# Nanobody loop variants against a HicA family toxin

The starting design was a nanobody that rested all three CDR loops on a largely helical face of a bacterial addiction module toxin of the HicA family.

Target sequence: MTPKLPSFNACQVISILKRHGFALDRQSGSHAVFIHSDGRRTTVPIHGKRDLGKGILHQIMKDAELTLDDMMKG

Starting nanobody: QLQLVETGGGLVKPGGSLRLSCVVSGFSVLGYHMAWVRQAPGKELEWVSTINAFFGDTYYEDSVRGRFTISTDNAKNTLYLQMSSLKPEDTAVYYCARSLTPRSRNPSDFDPWGQGTQVTVSS

Predicted complex (target, then binder):
Amino acid sequence: MTPKLPSFNACQVISILKRHGFALDRQSGSHAVFIHSDGRRTTVPIHGKRDLGKGILHQIMKDAELTLDDMMKG
Amino acid sequence: QLQLVETGGGLVKPGGSLRLSCVVSGFSVLGYHMAWVRQAPGKELEWVSTINAFFGDTYYEDSVRGRFTISTDNAKNTLYLQMSSLKPEDTAVYYCARSLTPRSRNPSDFDPWGQGTQVTVSS
Repeated sequence: MTPKLPSFNACQVISILKRHGFALDRQSGSHAVFIHSDGRRTTVPIHGKRDLGKGILHQIMKDAELTLDDMMKG
Repeated sequence: QLQLVETGGGLVKPGGSLRLSCVVSGFSVLGYHMAWVRQAPGKELEWVSTINAFFGDTYYEDSVRGRFTISTDNAKNTLYLQMSSLKPEDTAVYYCARSLTPRSRNPSDFDPWGQGTQVTVSS
């Protein structure tokens, strides 16, 4: 059984980013930019409580260097 | 319990190849960064390579880049290190370990560790 990435909305992703040391840098309309003191940055689209597309979610994870376990942490 | 078991070490001549395997139980390699770290006789631990198994992103220490390849078989929950063009300076005990970040280099940044497998490159 291979672990699978569930769906996440922007609020959930932002919460994960903040637990991993990211802080809001700026928000421009429907997009919020988060930065880490080590120079990592990512942009989170804010579209209410709708789930982020998988491609966008994967890009955020790659930008933030988050693992599958980081996303799944209960 | 978390367990990592390395195999595939041995004696090989310079220019030769070996493939190390690390069978993981207790957690999924897909969920983490996984690494190979080595210790040559009388030397400090040296990070060799890291992989994020979910995305397939790989990272290598400069002296092994182009000669070593890290990979996973996610269905077997197994980490590999394919070593080619081996040199005497590659002689070491090779450990697999779970890495906290892709930039982890210090021994405290890895948990858990395997028990290691000996690679000896000699004429």

All structures and binding changes here were computed from predicted interfaces, not measured. Numbering is sequential along each chain and follows no antibody scheme.

CDR1 lay against the target's T2, P3, T67 and D69. In CDR2, F54 and F55 covered target L5, H58, M61, K62 and L68, while D57 formed a salt bridge with K62. CDR3 reached the target's acidic D38 and E65.

## The CDR3 charge and the aromatic contacts

The CDR3 swap R103W was predicted to diminish binding. R103 had formed salt bridges with target D38 and E65, despite the nearby positive charge of target R40. The variant could not be placed reliably, but losing that charge pairing is a plausible cause.

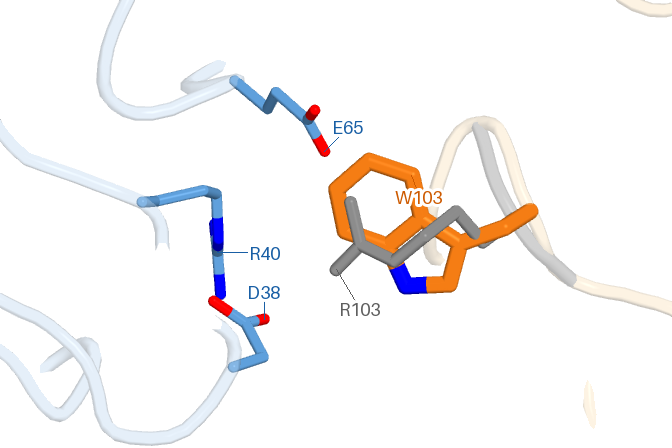
R103W overlaid on the earlier pose near target D38, R40 and E65, with the old side chain gray, the new one orange and target residues blue. In every panel, a dashed line is a polar contact in that particular model; the text counts only contacts that most of the models share.

Y32R in CDR1 with N52T in CDR2 was computed to be unfavorable. Y32 had leaned on target D69 and hydrogen-bonded to it, while N52 grazed target L66. Arginine might seem suited to a neighboring aspartate, but no dependable pose emerged to support that pairing.

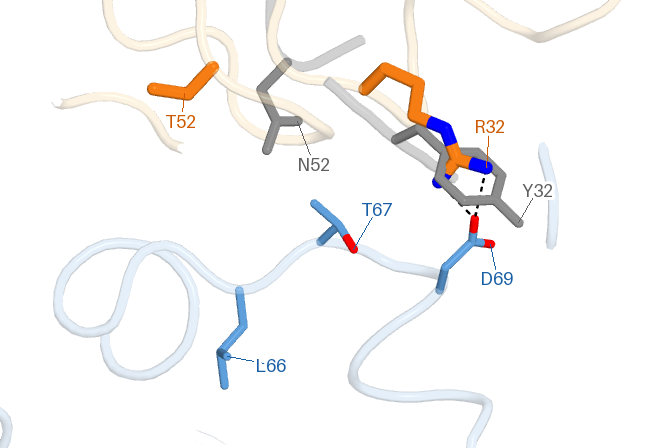
Y32R and N52T beside target L66, T67 and D69.

With F54W in CDR2 and P102D in CDR3, the modelled interface deteriorated. F54 had sat against target L5, H58 and L68, and P102 against target E65. The new arrangement was uncertain. Tryptophan may have been too bulky, or aspartate may have been repelled by E65.

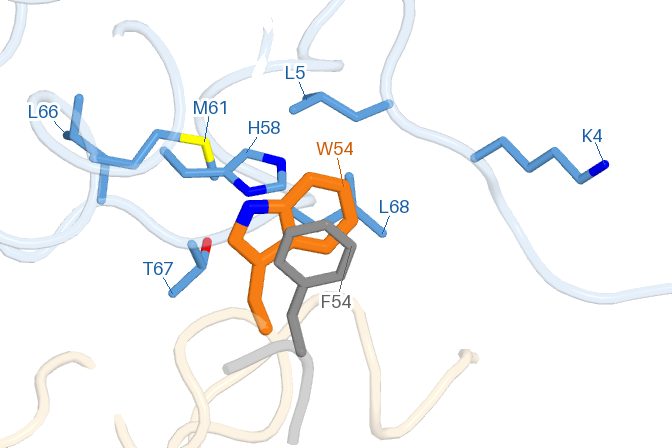
F54W overlaid on the earlier pose among target L5, H58, M61 and L68.

Pairing F54W with F55N was predicted to be damaging. F55 had covered target H58, M61 and K62, where a small polar asparagine would offer less nonpolar surface. The variant had no trustworthy placement, and neither swap could be blamed alone. The starting design remained the current lead.

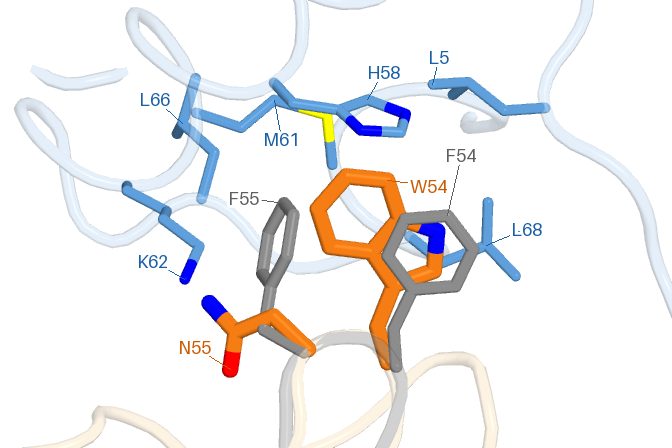
F54W and F55N overlaid on the earlier pose near target L5, H58, M61, K62 and L68.

## Along the target's helices and connecting loop

Together, the CDR1 swaps G31Y and Y32H were predicted to boost binding. Y31 kept glycine's backbone hydrogen bonds to target T67 and D69 and added packing against L68, D69 and M72. H32 still touched target D69 but lacked the old hydrogen bond. Elsewhere, F54 lost contact with target L5, and R103 lost its bridge to target D38. The added packing may have outweighed these losses, though the swaps were not separated. Both entered the current lead.

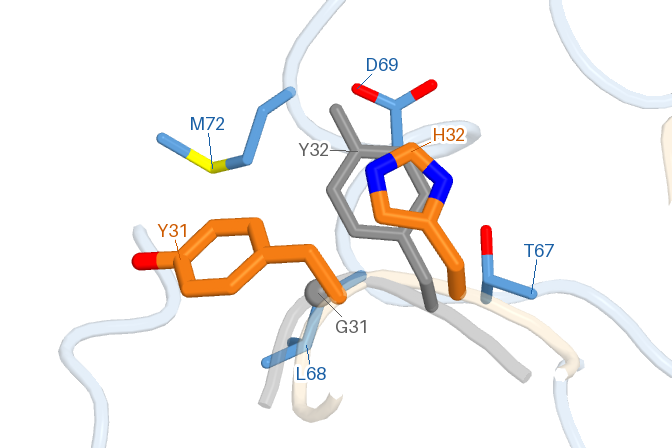
G31Y and Y32H against target T67, L68, D69 and M72.

N52D with P102H was computed to be strongly unfavorable. In the current lead, N52 hydrogen-bonded to the backbone of target L66, and P102 rested on target E65. Aspartate lacks asparagine's hydrogen-bond donor, and histidine gives up proline's restraint on the loop. Either could have mattered, but the variant's pose was unresolved.

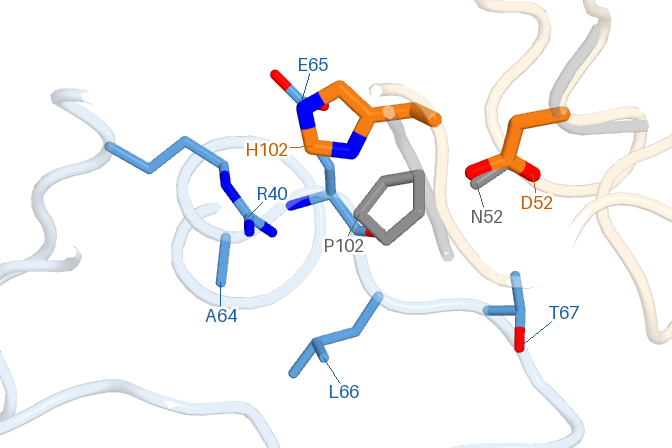
N52D and P102H overlaid on the earlier pose near target R40, E65, L66 and T67.

The single CDR2 swap F55L was predicted to be advantageous and was carried forward. Leucine touched target H58, M61 and K62, just as phenylalanine had. Meanwhile F54 regained target L5, and D57 packed against target K62. The smaller hydrophobic side chain may have let its neighbors settle closer.

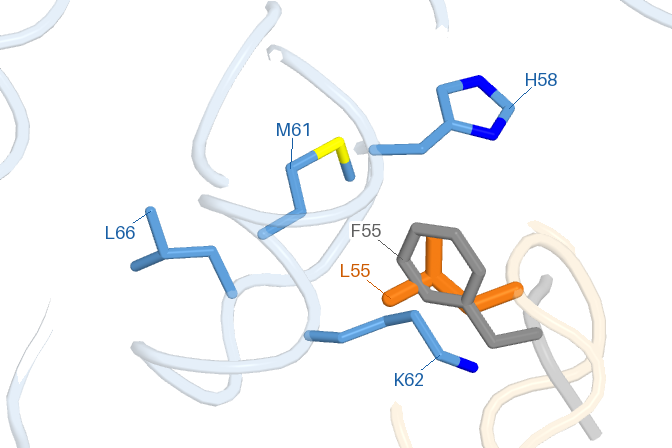
F55L beside target H58, M61 and K62.

The modelled interface improved with H33R in CDR1, which joined the current lead. Histidine had only rested on target T67. Arginine kept that contact, hydrogen-bonded to the backbone of target E65 and formed a salt bridge with target D70, so its reach and charge probably both helped. L55 and R103 also gained hydrogen bonds, to target K62 and D38 respectively.

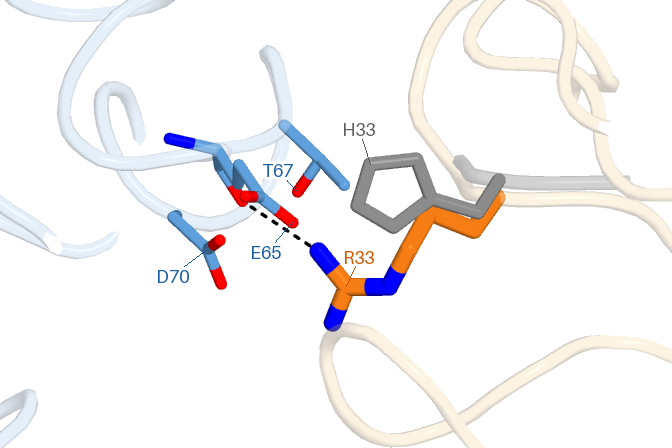
H33R with target E65, T67 and D70.

## The hydrophobic patch and its charged rim

F54M with Y59F, both in CDR2, was predicted to diminish binding sharply. Methionine retained target L5 and L68 but lost the ring's contact with M61. Y59 had only brushed target E65, and F59 made no lasting contact. The patch may prefer a rigid phenyl ring, although losing the Y59 hydroxyl could also have contributed.

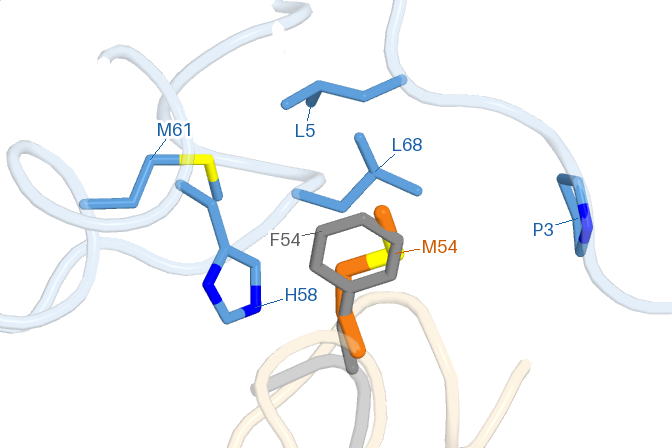
F54M among target L5, H58, M61 and L68.

Combining Y59T and R103I was computed to be unfavorable. Neither new side chain engaged the target consistently. R103 had bridged to target E65, lain against R40 and bonded to the D38 backbone, so its loss seems a likelier cause than that of the marginal Y59 contact.

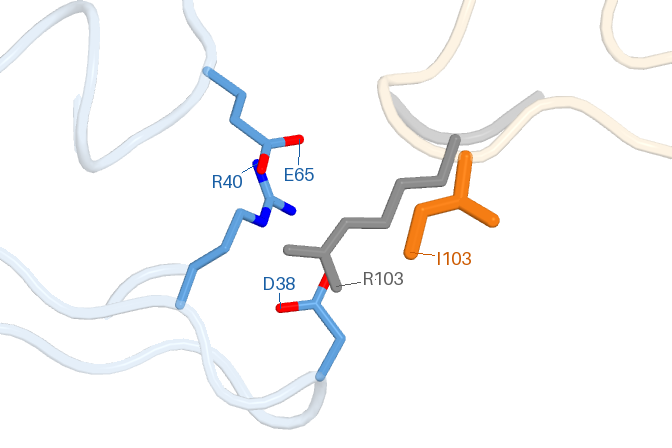
R103I near target D38, R40 and E65.

## CDR1 and the CDR2 edge

L30Y with Y31N left predicted binding about the same, and the current lead was retained. L30 had touched target P3, whereas Y30 also reached T2 and L68. N31 preserved the backbone hydrogen bonds but gave up packing on target P3, L68 and D69. Gain and loss may have cancelled.

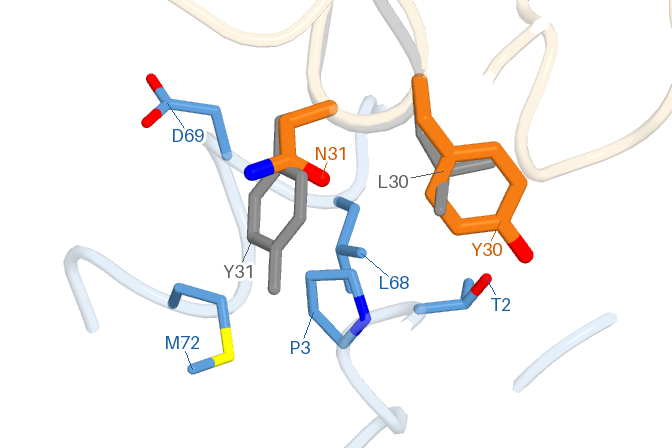
L30Y and Y31N beside target T2, P3, L68 and D69.

R33K with D57L was predicted to be damaging. Lysine stayed on target T67 but, despite its charge, made neither the bridge to D70 nor the bond to the E65 backbone. L57 replaced the salt bridge to target K62 with simple packing. Lost polar contacts probably explain the decline.

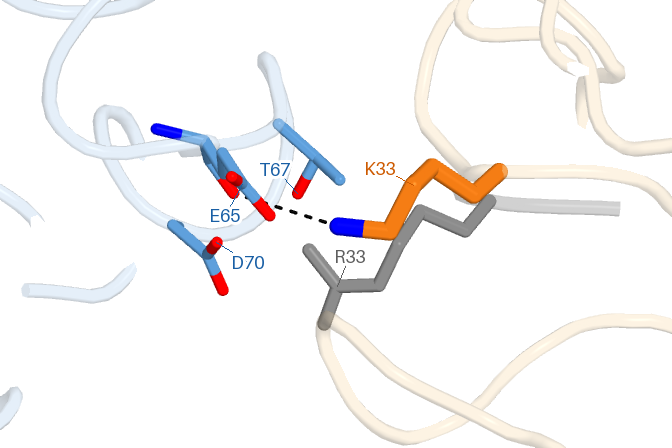
R33K with target E65, T67 and D70.

Y31F with D57I was predicted to be tolerated, with no gain, and was not kept. F31 reproduced tyrosine's contacts, suggesting that the hydroxyl mattered little. I57 lay against target K62 without a salt bridge. That bridge thus looked dispensable, which points tentatively to R33K as the costlier swap in the preceding variant.

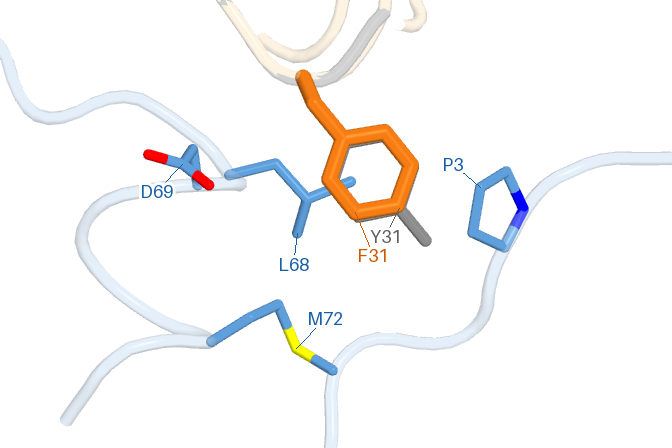
Y31F against target P3, L68, D69 and M72.

With Y31R and L55W, the modelled interface deteriorated severely. R31 gained a salt bridge to target D69 and packing on M72, but left P3. W55 reached target L5 while losing leucine's contacts with K62, and F54 came away from target M61. Crowding by tryptophan is a reasonable inference, though it was not tested alone.

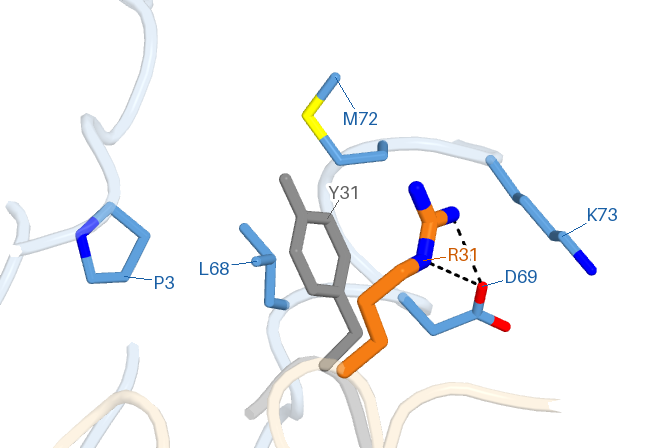
Y31R near target P3, L68, D69 and M72.

## CDR1 and the target's N-terminus

S28W alone was computed to be roughly neutral, leaving the current lead unchanged. Neither serine nor tryptophan held a stable contact with the target, so the large ring apparently went unused.

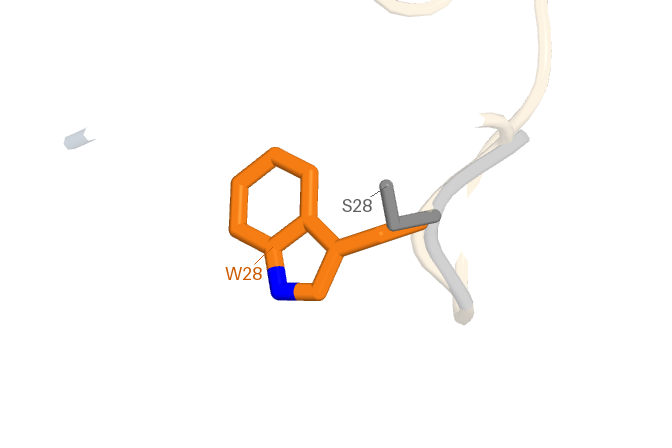
S28W, with no target residue near enough to be drawn.

S28W together with Y31S was computed to be favorable, and the pair was adopted. W28 now lay across target M1, T2 and P3. S31 kept the backbone hydrogen bonds and the packing on target D69, but released P3 and L68. L30 also left target P3, and L55 lost its hydrogen bond to target K62. Since tryptophan had brought nothing alongside Y31, the smaller serine probably made room for it to meet the target's N-terminus. Y31S was not tried alone.

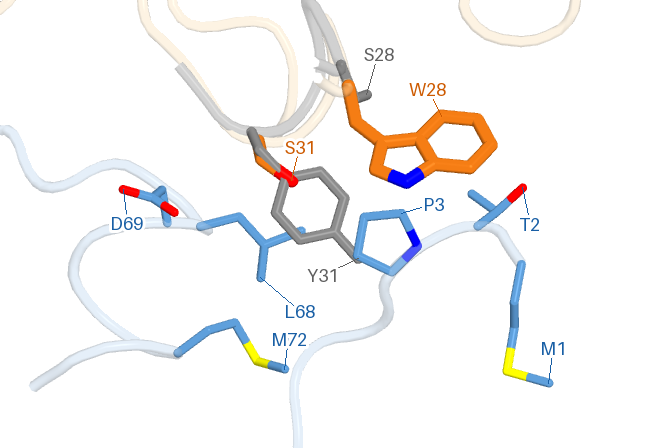
S28W and Y31S with target M1, T2, P3, L68 and D69.

## The whole interface

This last variant was the best overall and was predicted to bind far better than the start. It carried S28W, G31S, Y32H, H33R and F55L.

Final nanobody: QLQLVETGGGLVKPGGSLRLSCVVSGFWVLSHRMAWVRQAPGKELEWVSTINAFLGDTYYEDSVRGRFTISTDNAKNTLYLQMSSLKPEDTAVYYCARSLTPRSRNPSDFDPWGQGTQVTVSS

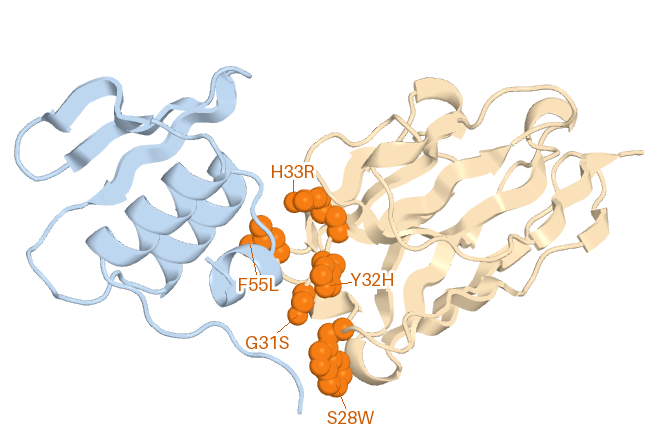
The final complex, with the target pale blue, the binder pale orange and side chains that differ from the start as orange spheres.

The predictions favor moderately sized hydrophobic side chains, F54 and L55, over the target's patch around L5, M61 and L68. Around it they favor arginines at binder positions 33 and 103, paired with target D70 and E65, and keeping N52 and P102 against the target's E65–L66 loop. Binder position 31 bonds to target T67 and D69 through its backbone and accepts several side chains, with serine preferred when W28 is there to cover the N-terminus. The salt bridge from binder D57 appears optional.

The predictions argue against tryptophan at binder position 54 or 55, methionine at 54, lysine at 33 and uncharged hydrophobic residues at 103, although most of these cautions rest on paired swaps.